# Mutational analysis of a minibinder against an LptE family protein

The starting design was a 79-residue minibinder of three helices, modeled against an LptE family protein. Its first two helices met one target loop, while its second and third helices and its N-terminus gathered around the start of a target helix. All structures were computed, so every effect on binding described here is a prediction and not a measurement.

Target sequence: MILGVLAASLAACGYRLAGQSTKLPDPVRTIAIPVFANDTAEPDLELTVTRAVTEKFQHDGRLAVVPSAGADSVLTATITGYTLEPMAYDAENKATQYRVRLKVKIKFEDKVGQGVAIERAVNAQWDYKLGASITQAETARQDAIIEAARYLGDRLIGLLLEGF

Starting binder sequence: WPKEKFEKIKRYLNQKNLTLEQIQQIIQQEYQEWKFLLDYFKNDNDEEEKEELKEFLKELLELMKEYQKKFKKKKFLKR

Computed backbone of the complex, before any changes:
């Protein structure tokens, strides 16, 4: 029983334990996440995206989020694309569902280890329905931006701390 | 909400050292986004909301003209 449970747990637990350790060197314990640059025409997008990503790293907890001065590592990023794409139509060929897409170019720099730098383009998306009014459509779009930003945060955690 | 959004746009444009072309692109994209919603809901009965959006679109065009004049004046003063 103990050996059999350990073997099954080692298959899942071993995967999880290996996947739970970071790919970063041991001295990297803190991360700075300066406000992202915004190269899109959508105002304040950088504030929404930076907040969502920062919250994801804070919730993950493997790296403490700190100010840039003295941080072990820095994640800098530029939001390079913001698009809305129709995804569904009603019987009158009127678009009823849209997809928010965020394109972000990131640069992660290890300041205390071997000086590793990771540069990647990362995409995130979230679908929304327009609803019944102009106000509802705008609220839904803003909510979808937040959700896409949260998805981006999950993608970045995977990329930087788990290797994918 | 249109007034709050308009003030956010003005603040965003003032925070960066943007070229006239970049400012025009930002204003044009905002205009097109709101114009799309106005057209999408044009058959809706909420005439007050549509009129508020029409006024916001007009203000965006006026803002673009203000920046065009500002950059023309700035270029003249560099002489």
């Amino acid at each position: 029983m103990i050996l059999g449970v350990l073997a099954a747990s080692l298959a899942a637990c071993g995967y999880r334990l290996a996947g739970q350790s970071t790919k970063l060197p041991d001295p990297v314990r803190t991360i700075a996440i300066p406000v992202f640059a915004n190269d899109t025409a959508e105002p304040d997008l950088e504030l929404t995206v930076t907040r969502a990503v920062t919250e994801k790293f804070q919730h993950d907890g493997r790296l403490a989020v700190v100010p840039s001065a003295g941080a072990d590592s820095v994640l800098t990023a530029t939001i390079t694309g913001y698009t809305l794409e129709p995804m569904a139509y009603d019987a009158e060929n009127k678009a009823t569902q849209y997809r928010v897409r965020l394109k972000v170019k990131i640069k992660f720099e290890d300041k205390v280890g071997q000086g590793v730098a990771i540069e990647r383009a990362v995409n995130a998306q979230w679908d929304y329905k327009l609803g019944a009014s102009i106000t509802q459509a705008e609220t839904a779009r803003q909510d979808a931006i937040i959700e896409a930003a949260r998805y981006l945060g999950d993608r970045l955690i995977g990329l930087l701390l788990e290797g994918f | 909400w249109p007034k709050e959004k308009f003030e956010k746009i003005k603040r965003y444009l003032n925070q960066k050292n943007l070229t006239l072309e970049q400012i025009q692109q930002i204003i044009q994209q905002e205009y097109q986004e709101w114009k799309f919603l106005l057209d999408y809901f044009k058959n809706d009965n909420d005439e007050e909301e549509k009129e508020e959006l029409k006024e916001f679109l007009k203000e965006l065009l006026e803002l673009m003209k203000e920046y065009q004049k500002k950059f023309k004046k700035k270029k003249f003063l560099k002489r």

The target loop, Asn38 to Asp44, faced binder Lys5, Tyr12, Lys16, Ile26, Gln29, Glu30 and Glu33. Target Ile134, in the helix, was surrounded by binder Trp1, Phe41, Glu49 and Leu53. Below, target residues are always marked as such, and all others belong to the binder. Each variant was compared with its parent, the best design at that point.

## Glu30Lys + Tyr40His

Both mutations lay in helix 2. Glu30 had sat near the like charge of target Glu42, and Tyr40 had rested on target Lys94 and Leu130, with hydrogen bonds to target Lys94 and Ala95. The variant was far superior by the score and became the parent.

Lys30 formed a salt bridge with target Glu42 and contacted target Ala41, although it lay near target Arg141. His40 kept the tyrosine's contacts, and Lys5 gained a salt bridge with target Glu138. Turning repulsion into attraction at position 30 was the likelier cause, but neither mutation was tested alone.

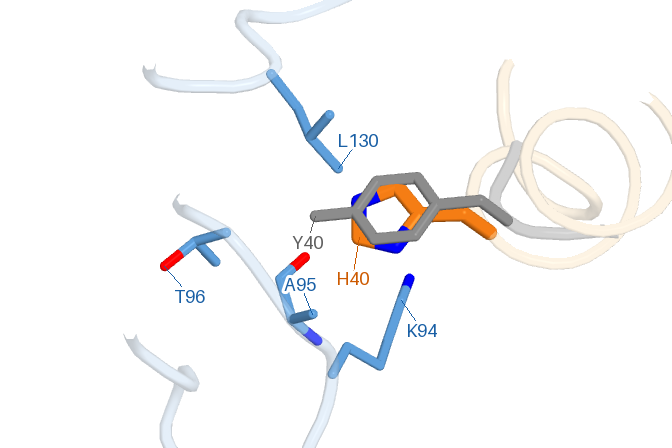
Tyr40His, with the old side chain in gray, the new one in orange, and target Lys94, Ala95, Thr96 and Leu130 in blue. Only one of the repeated predictions is pictured each time, with dashes for its possible hydrogen bonds; the discussion ignores those that don't recur across predictions.

## Gln15Ser + Lys16Arg + Trp34Tyr

Gln15 in helix 1 had made no steady contact, Lys16 in the following loop had hydrogen-bonded to the backbone of target Asn38, and Trp34 in helix 2 had leaned on target Glu138. The mutations were predicted to stabilize the complex and were carried forward.

Ser15 stayed free, and Arg16 kept the backbone bond. Tyr34 retained the packing and added hydrogen bonds to target Glu138 and Arg141, suggesting that a ring with a hydroxyl suited this charged helix face.

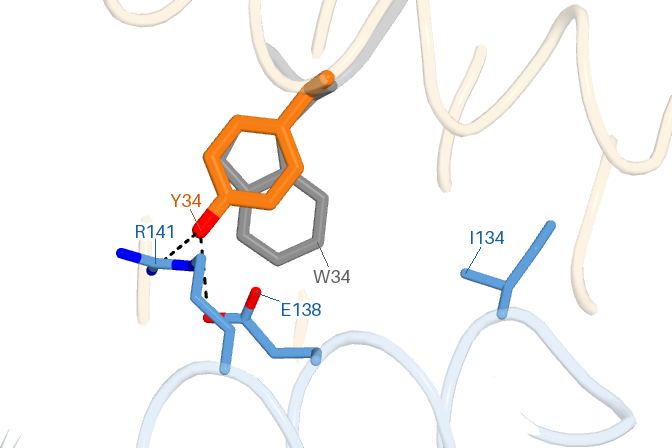
Trp34Tyr beside target Ile134, Glu138 and Arg141.

## Gln29Asn + Glu33Asp + Phe36Gln

Along helix 2, Gln29 had contacted target Ala41, Glu33 had lain against target Leu84 and near target Glu42, and Phe36 had met target Tyr98. This variant was inferior by the score and was dropped.

Asn29 still reached target Ala41, but Asp33 and Gln36 only grazed target Leu84 and Tyr98, respectively. Thinner packing against these strand residues may have accounted for the decline.

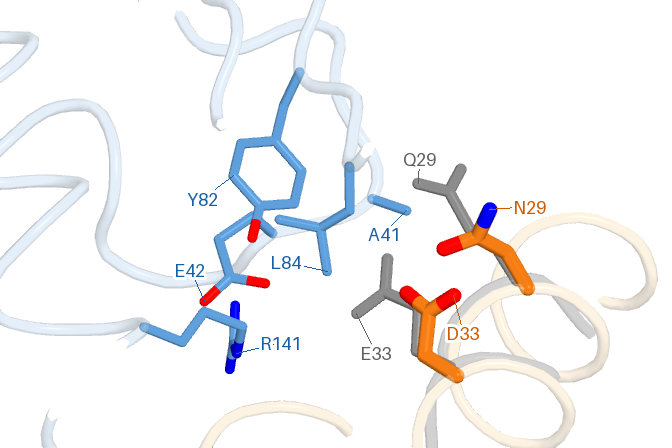
Glu33Asp and Gln29Asn with target Ala41, Glu42, Tyr82, Leu84 and Arg141.

## Lys5Tyr + Lys8His + Glu33Leu + Phe41His

In helix 1, Lys5 and Lys8 had formed salt bridges with target Glu138 and Asp44, respectively. Glu33 had touched target Leu84, and Phe41 in helix 2 had covered target Ala132, Ser133, Ile134 and Ala137. Together the mutations were predicted to destabilize the complex, and the parent was kept.

Tyr5 made only glancing contacts, His8 hydrogen-bonded to target Asp44, and Leu33 lay against target Arg141. His41 bonded to the backbone of target Ala132 and Ser133 but lost target Ala137. The new hydrogen bonds apparently did not repay the lost salt bridges and nonpolar contact.

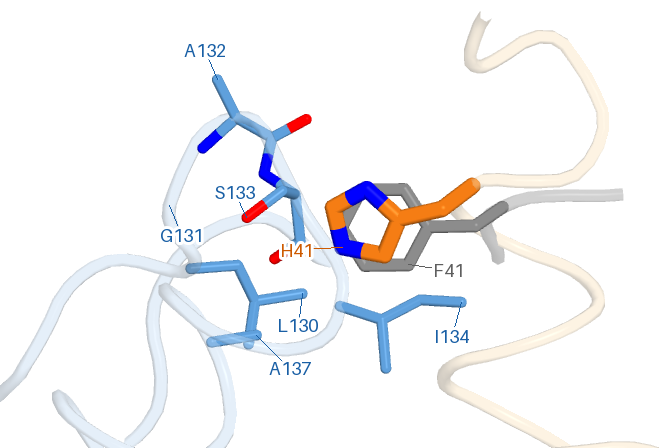
Phe41His against target Leu130 to Ile134 and Ala137.

## Lys5His + Ile9Gly + Leu37Ser + Phe41Leu

Lys5 had paired with target Glu138, Ile9 in helix 1 had brushed target Pro43, and Leu37 and Phe41 in helix 2 had both pressed on target Ile134. By the score the variant was far inferior, and it was discarded.

The binder could not be placed reliably, so no new contacts could be assigned. Shrinking three hydrophobic side chains and putting a flexible glycine in a helix were plausible causes.

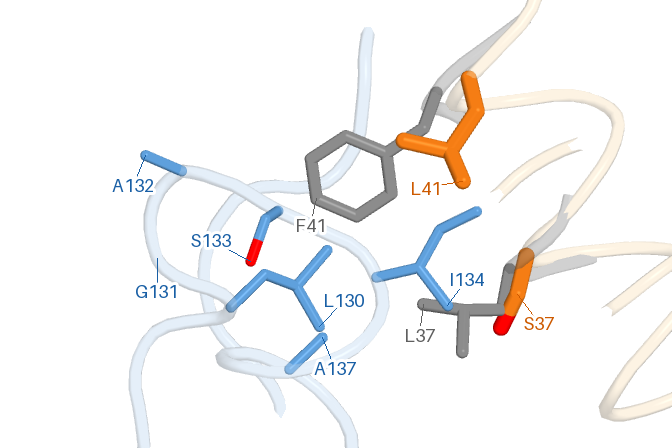
Phe41Leu and Leu37Ser, overlaid on the parent's pose, with target Leu130 to Ile134 and Ala137.

## Lys30Arg + Phe41Asn + Glu49Asp

Lys30 had paired with target Glu42. Phe41 and Glu49, the latter in helix 3, had both contacted target Ile134, and Glu49 had hydrogen-bonded to its backbone and to target Thr135. The set was predicted to destabilize the complex greatly and was not retained.

No dependable binding arrangement emerged. A small polar residue at 41 and a shorter acid at 49 may have loosened the hold on the target helix, although a cost from Arg30 could not be excluded.

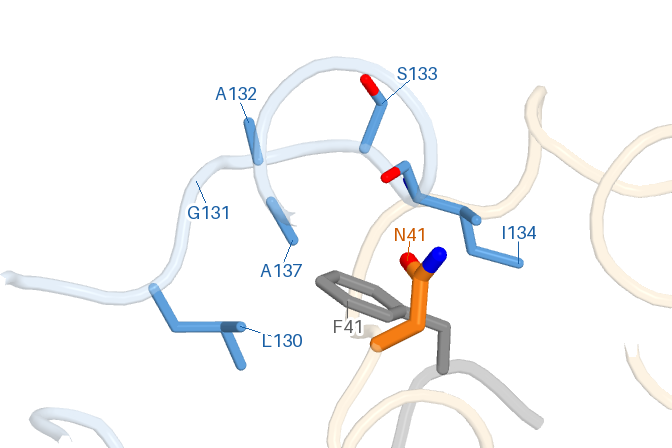
Phe41Asn with target Leu130 to Ile134 and Ala137.

## Pro2Met + Tyr12Met + Gln24Glu + Glu59Asp

Pro2, Gln24 and Glu59, one in each helix, had lacked steady contacts. Tyr12 in helix 1 had hydrogen-bonded to target Asn38 and Thr40 and packed against target Asn38 and Pro43. The variant proved superior by the score and replaced the parent.

Met12 gave up the hydrogen bonds and settled on target Ala41 and Pro43. Ile9 now packed against that proline, and Arg16 gained a bond to the backbone of target Thr40. Met2 skimmed target Ile134, while Glu24 and Asp59 stayed free. A flexible nonpolar residue at 12 may have let its neighbors fit the loop better.

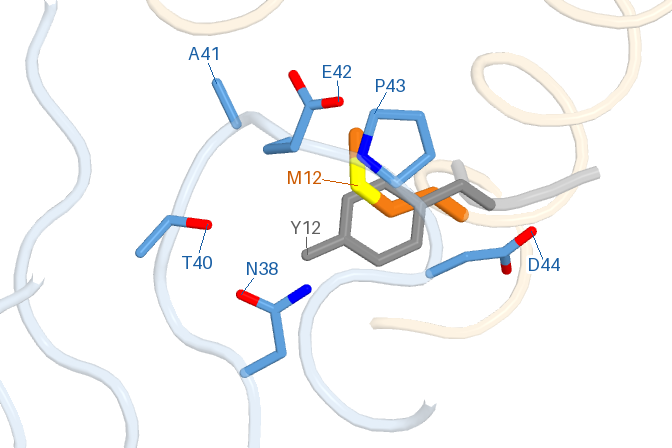
Tyr12Met beside target Asn38 and Thr40 to Asp44.

## Ile9Thr + Met12Ile + Glu33Gln + Lys50Gly

Ile9 and Met12 had shared target Pro43, with Met12 also reaching target Ala41. Glu33 had sat near target Glu42, and Lys50 in helix 3 had lightly touched target Ile134. The result was far inferior by the score and was set aside.

Thr9 lost steady contact and Ile12 kept only target Pro43, although Gln33 gained a hydrogen bond to target Glu42. Reduced loop packing, perhaps with a helix weakened by Gly50, probably outweighed that gain.

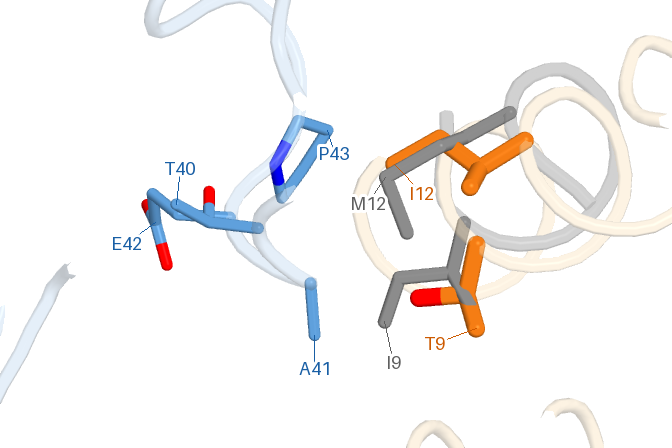
Met12Ile and Ile9Thr facing target Thr40 to Pro43.

## Ile9Val + Arg16Leu

Ile9 had rested on target Pro43, and Arg16 had hydrogen-bonded to the backbone of target Asn38 and Thr40. A large destabilization of the complex was predicted, so the parent stood.

The shorter Val9 scarcely reached the proline, and Leu16 made no steady contact. A leucine side chain cannot donate hydrogen bonds, and the pair likely weakened two holds on the same loop.

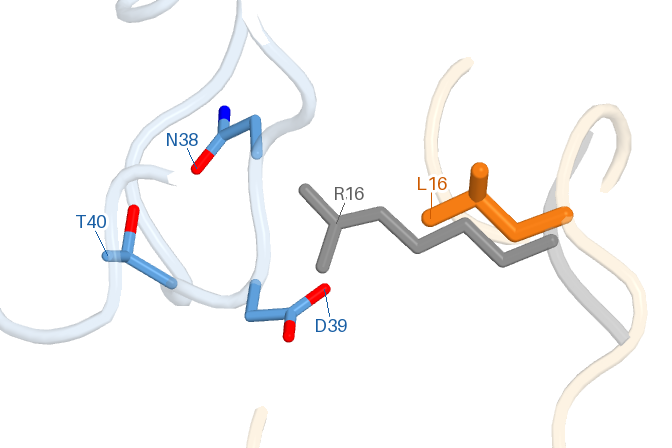
Arg16Leu near target Asn38, Asp39 and Thr40.

## Ile9Asp + Lys30Glu + Tyr34Phe

In the parent, Ile9 had met target Pro43, Lys30 had paired with target Glu42, and Tyr34 had bonded to target Glu138 and Arg141. This combination was far inferior by the score and was abandoned.

Asp9 and Glu30 only brushed target Pro43. Phe34 kept its packing but made no hydrogen bonds, and the salt bridges from positions 5 and 30 disappeared. Adding carboxylates beside an acidic loop probably compounded the loss of the hydroxyl.

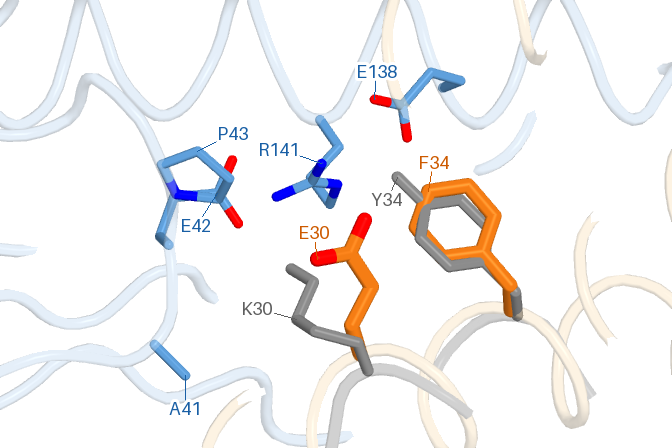
Lys30Glu and Tyr34Phe with target Ala41, Glu42, Pro43, Glu138 and Arg141.

## Met12Ala + Ile26Tyr + Glu49Ala

Met12 had covered target Ala41 and Pro43, Ile26 in helix 2 had touched target Ala41, and Glu49 had hydrogen-bonded to target Ile134 and Thr135. The mutations were predicted to destabilize the complex strongly and were not kept.

Tyr26 added a bond to the backbone of target Ala41, but Ala12 lost contact and Ala49 kept only its packing on target Ile134. Backbone amides at the start of a helix favor a nearby carboxylate, so removing Glu49 may have added to the cost of shortening Met12.

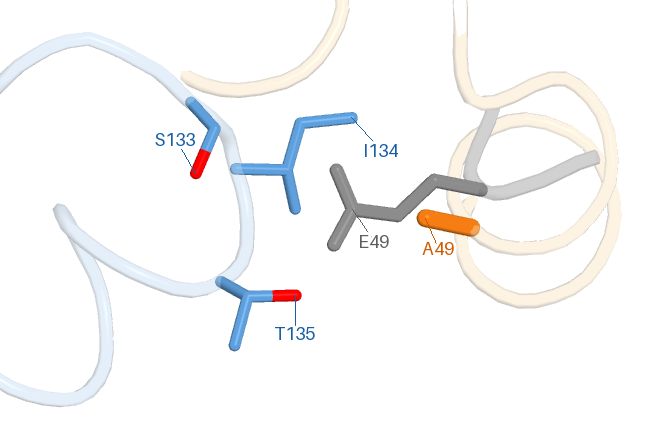
Glu49Ala beside target Ser133, Ile134 and Thr135.

## Trp1Met + Lys74Asp

The N-terminal Trp1 had lain across target Ile134, Thr135 and Glu138 and hydrogen-bonded to the threonine. Lys74 in helix 3 had no steady partner. The variant was about level by the score, and the parent remained.

Neither new residue engaged the target, while Gln29 gained a bond to the backbone of target Tyr82. The tryptophan seemed more dispensable than its contacts implied, unless other changes compensated.

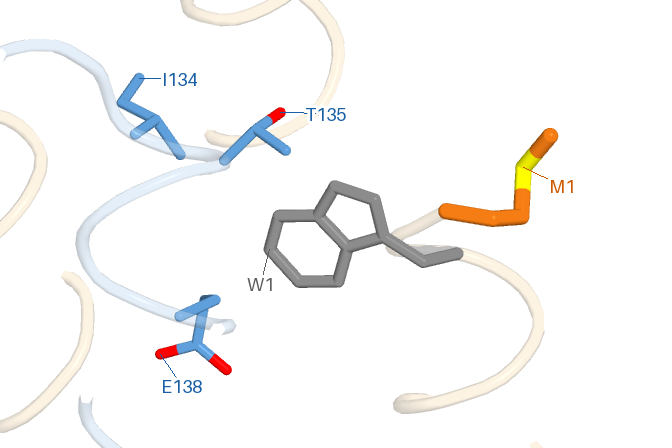
Trp1Met with target Ile134, Thr135 and Glu138.

## Met2Leu + Arg16Lys + Phe36Trp + Glu49Arg

Met2 had skimmed target Ile134, and Phe36 had met target Tyr98. Arg16 had bonded to the backbone of target Asn38 and Thr40, and Glu49 to that of target Ile134 and Thr135. Inferior by the score, this variant was not carried forward.

Leu2 was free, and Trp36 stayed on target Tyr98. Lys16 kept only the bond to target Asn38, while Arg49 bonded to target Thr135 without the glutamate's backbone bonds. Poorer recognition of the target backbone was a likely explanation.

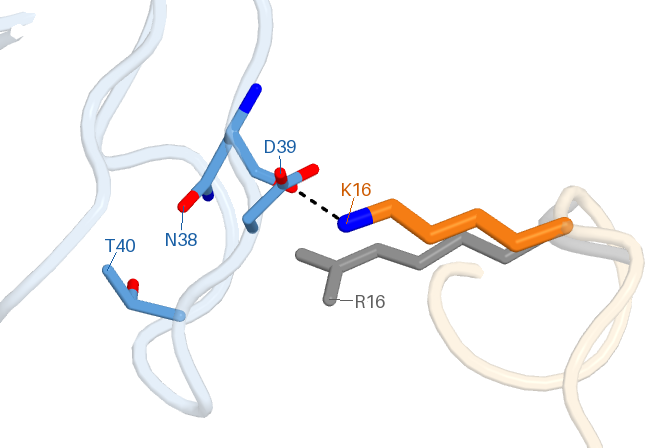
Arg16Lys next to target Asn38, Asp39 and Thr40.

## Arg16Ser + Ile26Gln

Arg16 had held the backbone of target Asn38 and Thr40, and Ile26 had contacted target Ala41. The pair was predicted to destabilize the complex greatly and was dropped.

Ser16 made no steady contact. Gln26 packed against target Thr40 and Ala41 and bonded to the alanine's backbone, which apparently could not make up for the arginine's reach. A cost from Gln26 itself remained possible.

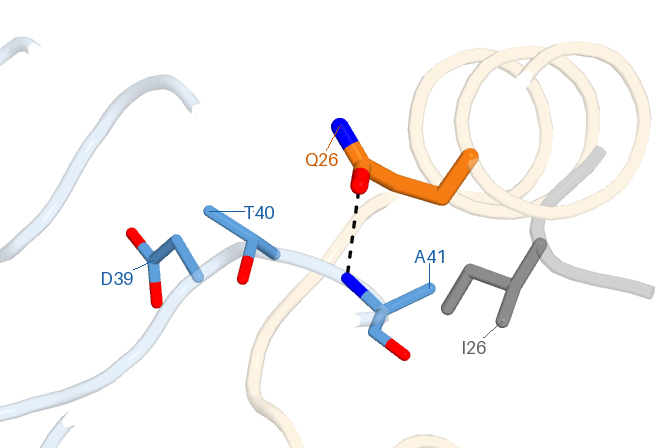
Ile26Gln beside target Asp39, Thr40 and Ala41.

## Met2Pro + Phe36Met + Asp44Ser + Tyr67Glu

Met2 and the binder's loop residue Asp44 had grazed target Ile134 and Ala132, respectively. Phe36 had rested on target Tyr98, and Tyr67 in helix 3 had no steady contact. The predicted stability of the complex was essentially unchanged, and the parent was retained.

Met36 only brushed target Tyr98, and the other new residues were free. These positions appeared to be peripheral.

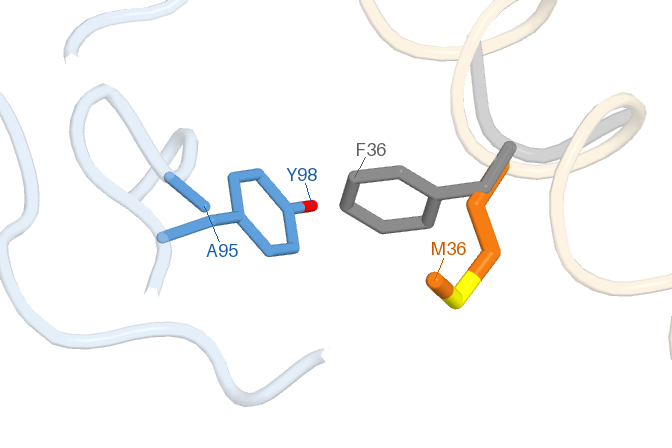
Phe36Met near target Ala95 and Tyr98.

## Lys8Met + Tyr34Trp

Lys8 had lain against target Pro43 and Asp44, forming a salt bridge with the latter, and Tyr34 had hydrogen-bonded to target Glu138 and Arg141. By the score this variant was inferior, and it was not adopted.

Met8 and Trp34 preserved the packing of the residues they replaced but lost the polar interactions. This suggested that filling the space was not enough at one or both sites.

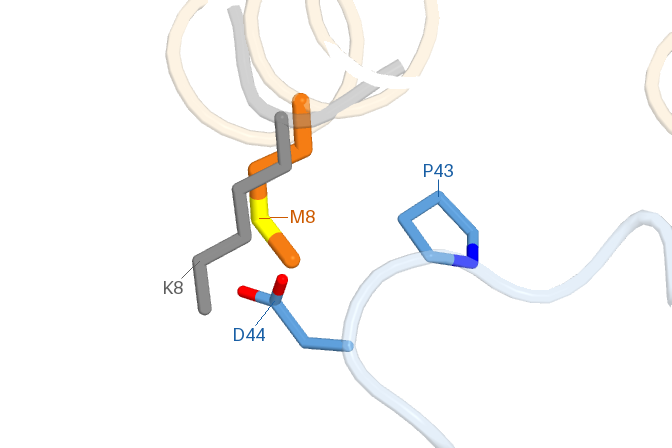
Lys8Met against target Pro43 and Asp44.

## Trp1Asn + Gln29Ile + Glu33Met + Phe41Thr

Trp1 and Phe41 had both contacted target Ile134, Gln29 had touched target Ala41, and Glu33 had sat near target Glu42. These mutations were predicted to destabilize the complex severely and were discarded.

The binder's placement was too uncertain for contacts to explain the result. Every variant with such uncertain placement had lost Phe41, which pointed to that ring without isolating it.

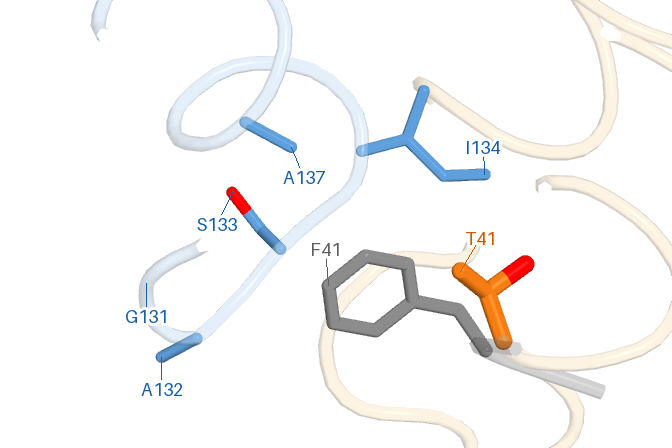
Phe41Thr, overlaid on the parent's pose, with target Gly131 to Ile134 and Ala137.

## The resulting design and the target's preferences

The best design carried Pro2Met + Tyr12Met + Gln15Ser + Lys16Arg + Gln24Glu + Glu30Lys + Trp34Tyr + Tyr40His + Glu59Asp. It was far superior to the starting design by the score, and its interface was predicted with confidence.

Final binder sequence: WMKEKFEKIKRMLNSRNLTLEQIEQIIQQKYQEYKFLLDHFKNDNDEEEKEELKEFLKDLLELMKEYQKKFKKKKFLKR

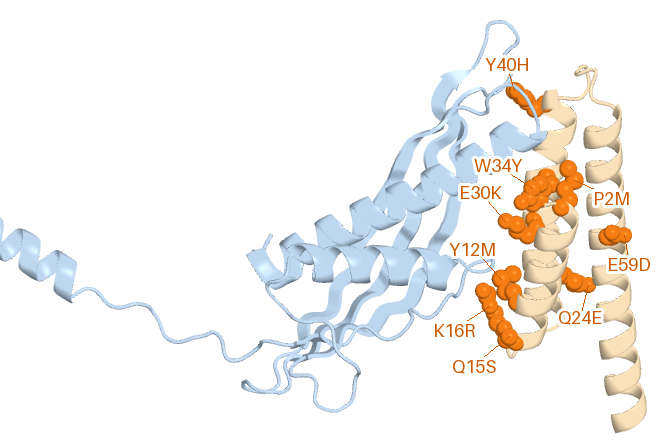
The whole final complex, with the target in pale blue, the binder in pale orange and side chains that differ from the start as orange spheres.

Because mutations always came in groups, the preferences at single positions were inferences. At the acidic target loop, the predictions favored lysines at 8 and 30 to pair with target Asp44 and Glu42, arginine at 16 to reach the backbone, and sizable nonpolar residues, Ile9, Met12 and Ile26, over target Ala41 and Pro43. At the target helix, they favored Phe41, Leu37 and Leu53 around target Ile134, glutamate at 49 for the exposed backbone, Lys5 opposite target Glu138, and tyrosine at 34 to bond with target Glu138 and Arg141.

Positions 1 and 36 tolerated methionine. The predictions argued against acids at 9 or 30, smaller side chains at 9 or 12, and replacement of Arg16, Tyr34, Phe41 or Glu49, even where a new hydrogen bond appeared elsewhere.